Scientist: The target is a bacterial Hsp20/alpha crystallin family protein: MAVHLIRVLREMTDMAPRKVAASEPYFYNDIDSGCVGAWEPNTDIFETSREVIIRLELANVSRENISIIVKNGKLNISGVRESLHVDDQVYFHQMEIHCGEFSKIIALPETLEHNEITAVLSDGILDIRISKQSKPIEIPIVIDTSRESDR

The starting design is an 80-residue minibinder: SQALRDFQQELLERFEPPALFHALKSVDAMIAGDPEAYNKRLSLLEKKYEKAVKNGDEKKAERISEALEAIREQNEKYLQ

The two are predicted to dock like this:
Amino acid sequence: MAVHLIRVLREMTDMAPRKVAASEPYFYNDIDSGCVGAWEPNTDIFETSREVIIRLELANVSRENISIIVKNGKLNISGVRESLHVDDQVYFHQMEIHCGEFSKIIALPETLEHNEITAVLSDGILDIRISKQSKPIEIPIVIDTSRESDR
Amino acid sequence: SQALRDFQQELLERFEPPALFHALKSVDAMIAGDPEAYNKRLSLLEKKYEKAVKNGDEKKAERISEALEAIREQNEKYLQ
């Protein structure tokens, strides 16, 4: 079983306060900002006492085809799921599994937008974890996405 | 290299998804020293440019063209 760290890129200017008082305090799916024609992964958002977890179904998506970007208070998950080509002619009787470009854009609560974010891909599940600690630690850190953990 | 990481920050500031996805992956390919991966990502971005032009989306096409120019210029500097 392979576990892949996915690099989270954060725009440096996003470290400044975004706006005053009138910001949205809750998560929401920003579907209108997504790419036209991109499919949207099924997503759960849940939390523990220490962190928020954003969980996406991304079966058959390799780590090289995933990008996670924090910009303008929004978490942008995008990439591509490559289709499985067979050499023989294919006749579909049912076709529901989306391939091609995907996009998910989630607006973050202001209290979390500068917190540490880590992302792990394992068994076709992308888990994005946002620490609930309110202390921003430092400048965004790019983590190498090629590391694999032993299990 | 720090120069390529600085360039990634420039791309983040100048461009929006989804063009940004392929742009960032092209820089990853430069950092990895992988010309095949670089050419693949650039070709995909060029295809997106062509589709934007065909669809009459001039604003999107201009943004993608700007990204292509920036990436090619950076790659020329990196190879020297």

How does it sit?

Colleague: Its first three helices meet the target's strands and nearby loops. Binder L12, L20 and L24 gather around target I69, and binder F21 lies over target N65, I66, S67 and G79. Binder E16, D28, K40 and K48 form salt bridges with target K71, R7, E82 and E101, respectively. All structures are computed, and every change in binding reflects how a structure predictor scores the interface, with nothing measured.

Scientist: What do L12I, P17F, L24I and K60F do together?

Colleague: The candidate is far more likely to bind, by the model, and becomes the baseline. Where proline touched only target N76, F17 reaches I69, K71, K74, N76 and I105, plausibly because its broad ring covers both hydrophobic side chains and lysine stems. I12 shifts from target I69 to L9 and E11, I24 makes only light contact, and F60 is off the interface. No single mutation can take the credit.

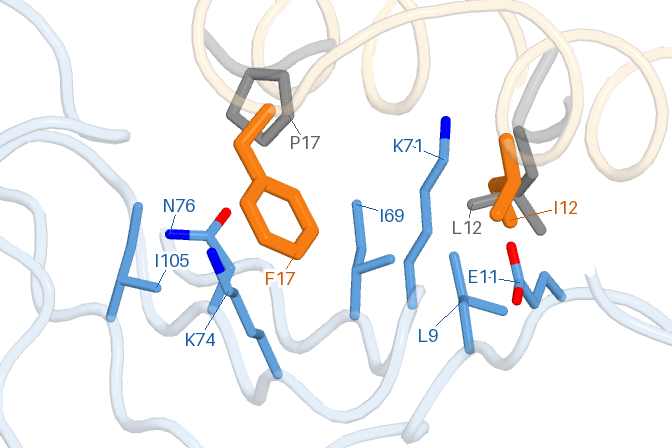
P17F and L12I near target L9, I69, K71 and I105, with old side chains gray, new ones orange and target residues blue. In every panel, a dashed line is a polar contact in that particular model; some don't hold up in repeat predictions, and the text doesn't count them.

Scientist: How about Q9M and Y78D?

Colleague: That pair is far inferior by the score. Methionine in helix 1 cannot make glutamine's hydrogen bond to the target R10 backbone, and rests against R10 and E11 instead. Position 78 stays off the interface. Binder F17 also loses target K74 and I105, and F15 its backbone bond to K71, suggesting a wider loosening.

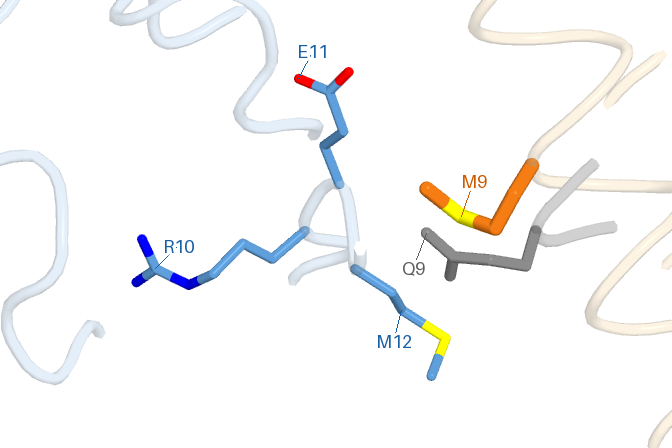
Q9M beside target R10, E11 and M12.

Scientist: And I12N with K25M?

Colleague: By the model, binding is much less likely, and no reliable placement emerges. Asparagine puts a polar group where isoleucine met target L9. Methionine lacks the amine that K25, in helix 2, offers the target E64 and I66 backbone. Either loss could matter.

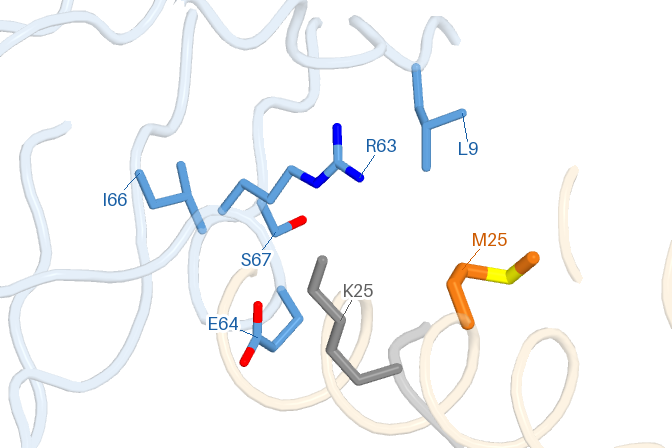
K25M overlaid on the baseline pose, near target E64, I66 and S67.

Scientist: What happens with F17H and R41Q?

Colleague: The score rates it far inferior, and its pose is uncertain. Histidine is smaller and more polar than the ring covering target I69 and I105. In helix 3, glutamine may fall short of arginine's hydrogen bonds to target N65 and the E64 backbone.

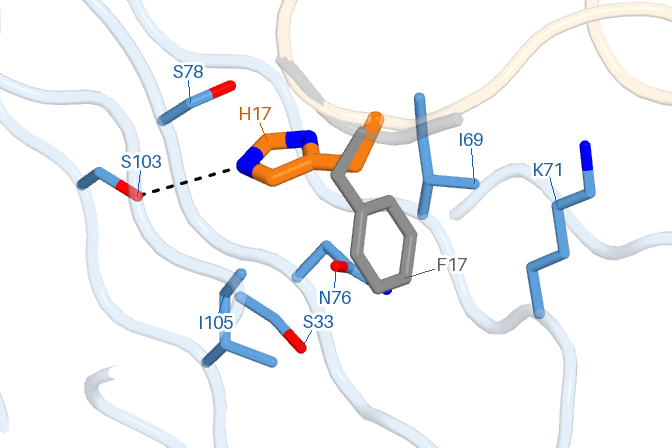
F17H among target I69, N76 and I105.

Scientist: Suppose we take F21Y and K48Y.

Colleague: The model finds that much less likely to bind, and cannot place it firmly. Tyrosine adds a hydroxyl to a ring lying close against target S67, S78 and G79, where room may be scarce. K48Y also removes the charge that pairs with target E101.

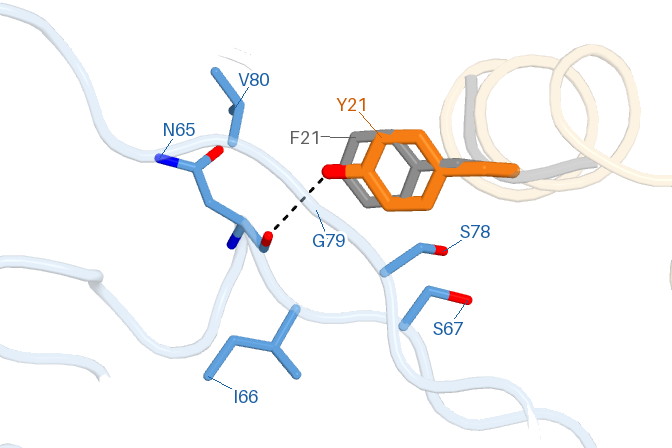
F21Y beside target S67, S78 and G79.

Scientist: What of I12Y, F17L, H22P and R41F?

Colleague: Far inferior by the score, with no dependable pose. Position 12 gains bulk and 17 loses its ring. H22 and R41 give up the side chains that hydrogen-bond to target E101 and N65, and proline may distort helix 2.

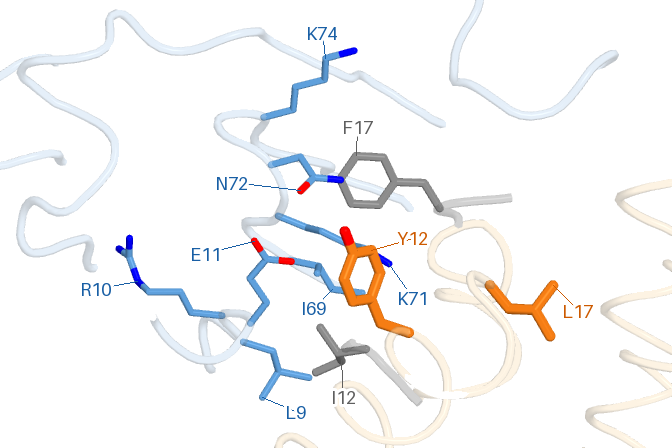
I12Y and F17L overlaid on the baseline pose, near target L9, I69 and K71.

Scientist: And going back with I12L and F17P?

Colleague: That candidate is much less likely to bind, by the model. L12 regains target I69, but P17 keeps only N76, and binder H22 loses its bond to target E101. Since I24 and F60 remain, the earlier gain appears to depend on 12, 17 or both. The contacts point toward 17.

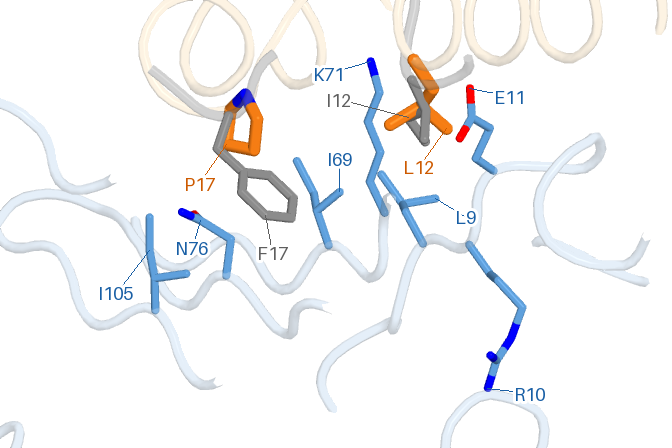
I12L and F17P near target L9, I69, N76 and I105.

Scientist: How do I12Y and F21H fare?

Colleague: By the score they are far inferior, and the binder's position is unresolved. Tyrosine may crowd the spot beside target L9 and E11, while histidine offers less nonpolar surface to the strands around target S67.

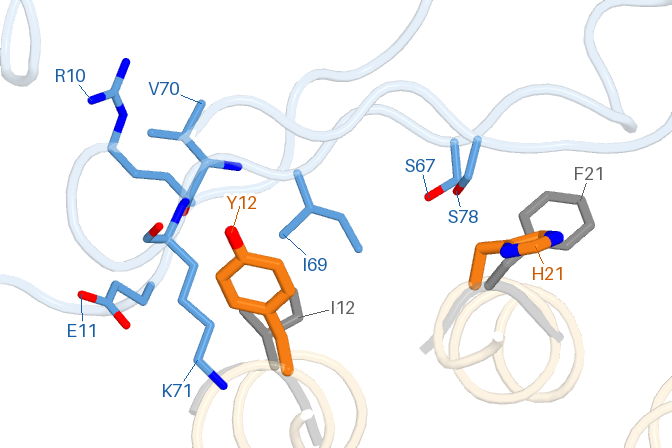
F21H and I12Y overlaid on the baseline pose, near target E11, S67 and I69.

Scientist: What about E13K with Y78D?

Colleague: This one is superior by the score, and both mutations carry forward. E13, in helix 1, lay against target E11 and M12. K13 instead makes a backbone hydrogen bond to target K71, and binder Q9 regains a bond to the M12 backbone. Removing a negative charge near E11 may help, though D78, still off the interface, could contribute indirectly.

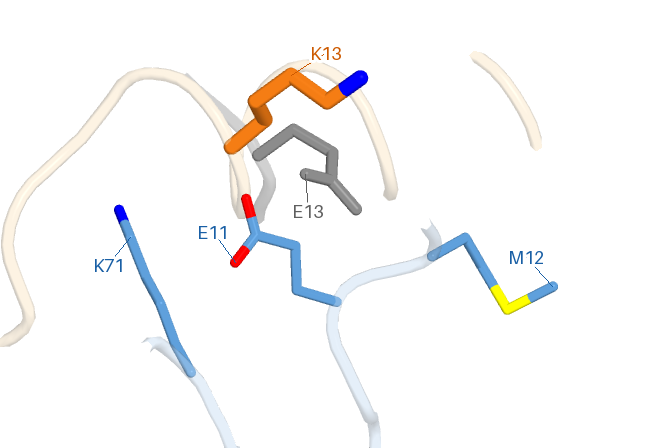
E13K near target E11, M12 and K71.

Scientist: And Q8N with F17H?

Colleague: Binding becomes far less likely, by the model, with no trustworthy pose. Q8 only grazes target R7 and L9, so the likelier cause is losing phenylalanine's broad cover of target I69 and I105.

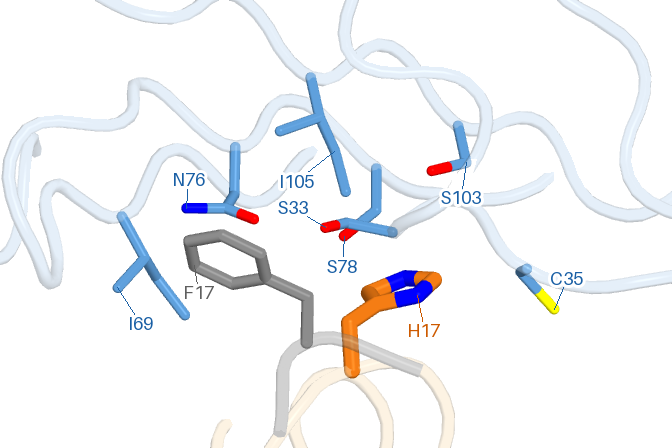
F17H near target I69, N76 and I105.

Scientist: Take F15L, F17K, F21Y and H22N.

Colleague: The combination is far inferior by the score and has no settled placement. F15, in a loop, bonds to target K71 through its backbone, which leucine could also do. But K17 would bring positive charge near target K71 and K74, Y21 adds a hydroxyl, and N22 may not reach target E101.

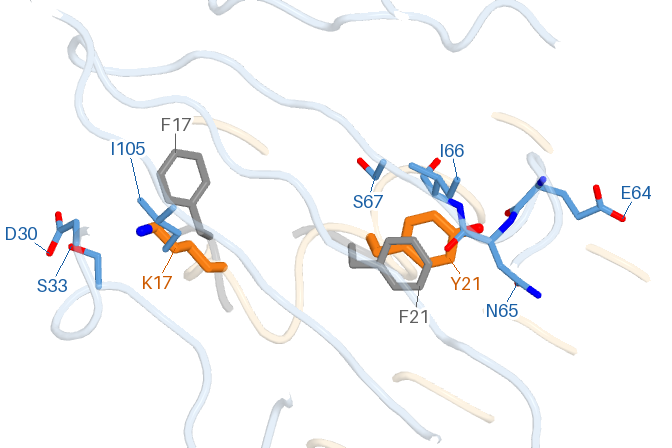
F21Y and F17K overlaid on the baseline pose, near target N65, S67 and I105.

Scientist: Where do F17T and K25Q land?

Colleague: They are much less likely to bind, by the model, and the pose is doubtful. Threonine is probably too small to span target I69 to I105. Glutamine can donate hydrogen bonds, but has less reach than lysine toward the target E64 and I66 backbone.

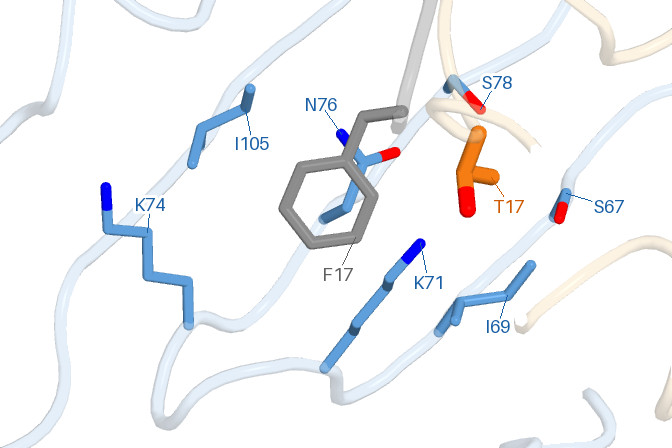
F17T among target I69, K71, N76 and I105.

Scientist: What comes of K13Y, F21Y, I24V and K25P?

Colleague: A far inferior candidate by the score, without a credible pose. Proline removes K25's bonding amine and may kink helix 2, which also takes a larger ring at 21 and a smaller side chain at the lightly engaged 24. Y13 drops a positive charge. Their effects cannot be separated.

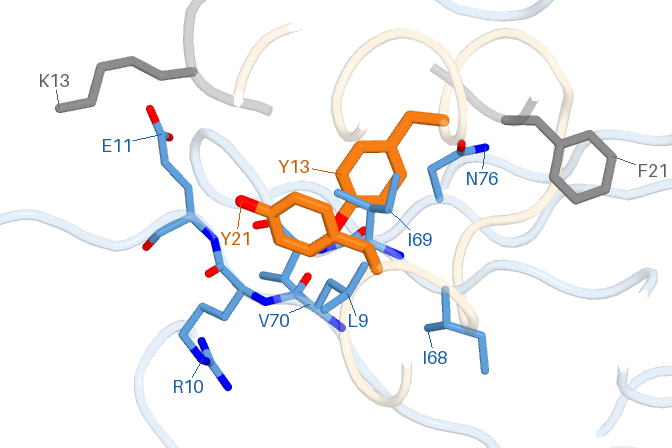
F21Y and K13Y overlaid on the baseline pose, near target L9, E11 and I69.

Scientist: And F21A with K25V?

Colleague: The model makes binding much less likely and leaves the placement unclear. Alanine strips away the ring covering target N65 to S67 and S78 to V80, and valine cannot replace lysine's hydrogen bonds.

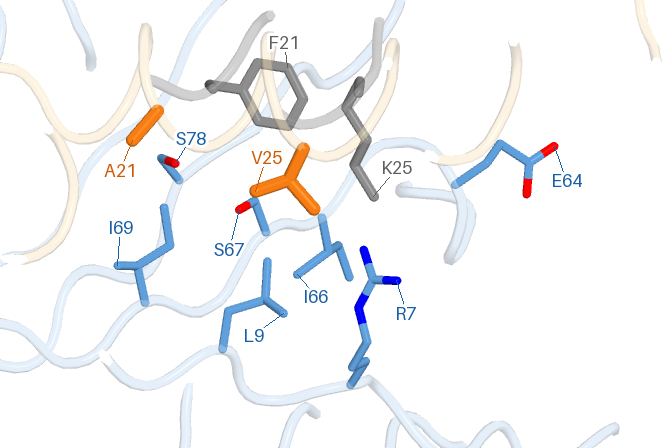
F21A and K25V overlaid on the baseline pose, near target I66, S67 and S78.

Scientist: How about Q9E and K25R?

Colleague: By the score, that is far inferior. E9 loses glutamine's bonds to the target R10 and M12 backbone and only brushes M12. R25 keeps lysine's bonds and adds one to the target R63 backbone, but sits near the like-charged target R7. Repulsion or the loss at 9 may outweigh the extra bond.

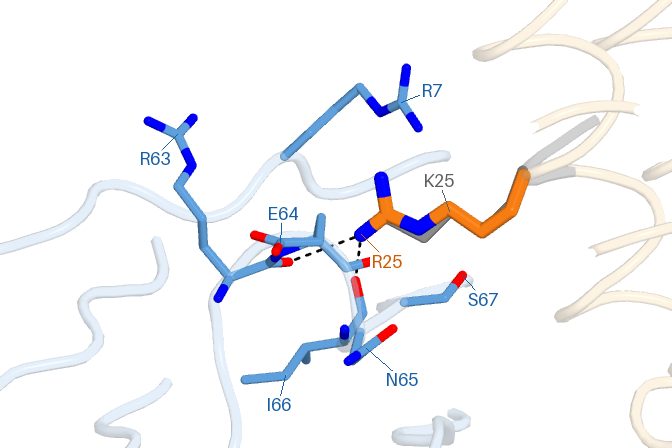
K25R near target R7, R63, E64 and I66.

Scientist: What do Q9M and L44S give?

Colleague: A candidate more likely to bind, by the model, and the new baseline. M9 trades glutamine's hydrogen bonds for hydrophobic contact with target L9, and binder I12 picks up target I69. S44, in helix 3, makes no lasting contact. Q9M lay differently in the earlier pair that lost, so its value seems to depend on context.

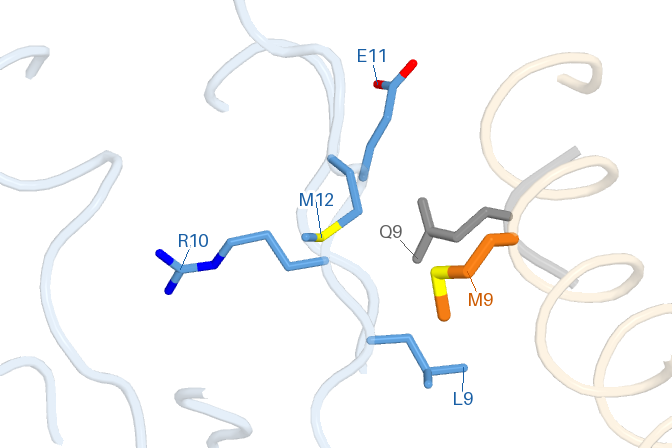
Q9M beside target L9, R10, E11 and M12.

Scientist: And R5Y with P18A?

Colleague: The score is about level, so the baseline stays. Y5 removes a positive charge near target R7, and A18 touches target C35, where proline had no persistent contact. However, binder K25 now sits near target R7, and H22 lies less closely against E101. These shifts may cancel.

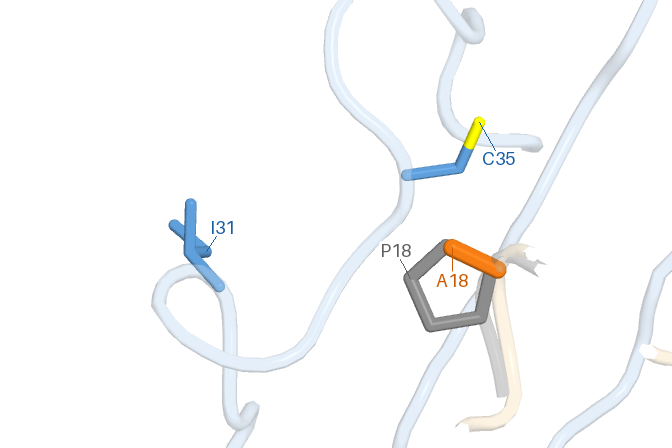
P18A near target I31 and C35.

Scientist: What about Q2R, M9L, F15Y and K48R?

Colleague: It is much less likely to bind, by the model. Leucine at 9 loses methionine's contact with target L9 and only skims R10 and M12. R2 stays clear of the target, Y15 keeps its backbone bond to target K71, and R48 keeps the bridge to target E101 while touching C35. Position 9 is a suspect, but the contacts hardly explain so large a drop.

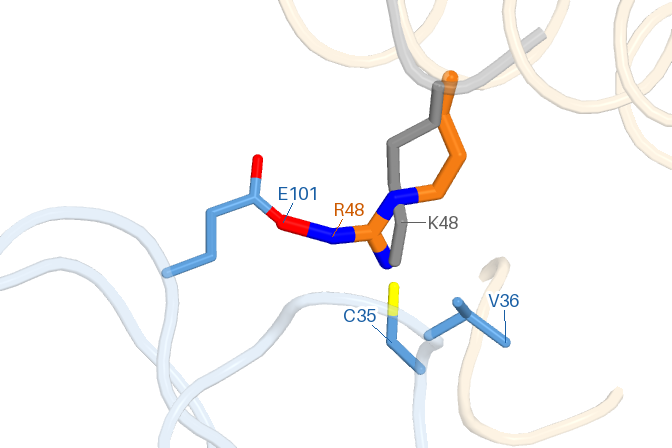
K48R near target C35, V36 and E101.

Scientist: And R5H, I12Y, F21V and K40R?

Colleague: Far inferior by the score, with no convincing pose. H5 reduces the charge near target R7, and R40 could still pair with target E82. I suspect the bulk of Y12 beside target L9 and I69, or the missing ring at 21.

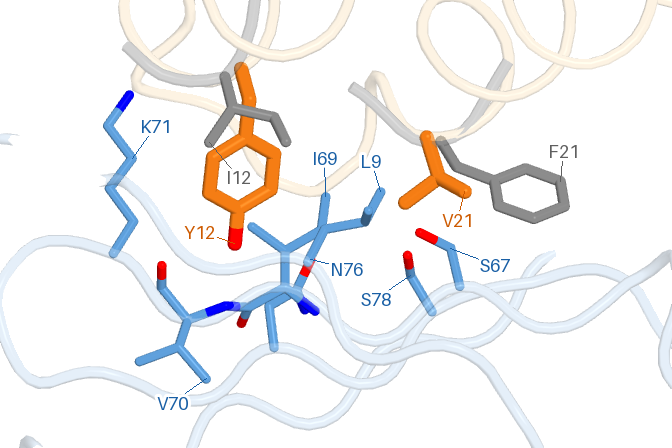
F21V and I12Y overlaid on the baseline pose, near target L9, S67 and I69.

Scientist: Which design comes out best overall?

Colleague: The one carrying Q9M, L12I, E13K, P17F, L24I, L44S, K60F and Y78D: SQALRDFQMELIKRFEFPALFHAIKSVDAMIAGDPEAYNKRLSSLEKKYEKAVKNGDEKFAERISEALEAIREQNEKDLQ

By the model, it is far more likely to bind than the start, and its predicted interface is confident.

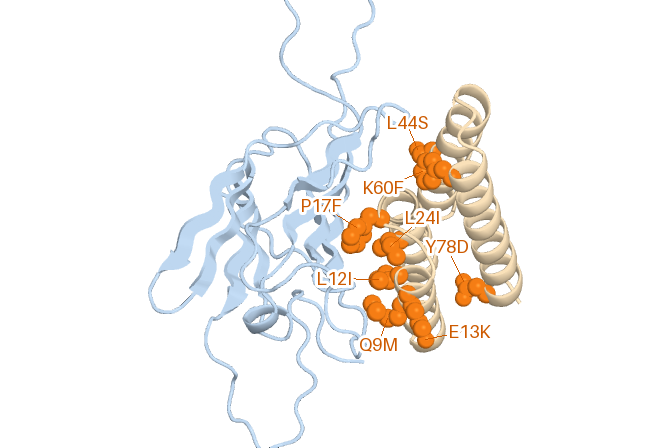
The final complex, target pale blue and binder pale orange, with side chains that differ from the start as orange spheres.

Scientist: So what does this target want?

Colleague: The predictions favor two phenylalanines on helix 2: F17 over target I69, K71 and I105, and F21 over target S67 and G79. They favor isoleucine at 12 beside target L9 and I69, and, in this setting, methionine at 9 and lysine at 13. Around that core, binder positions 12, 13 and 15 make backbone bonds to target K71, while K25 and R41 donate hydrogen bonds to the target's E64 to I66 stretch. Binder K40 pairs with target E82, and H22 and K48 with target E101.

They argue against smaller or more polar residues at 17 and 21, tyrosine or asparagine at 12, replacing K25, and proline in the middle of helix 2. Because every candidate combines mutations, each of these preferences remains an inference.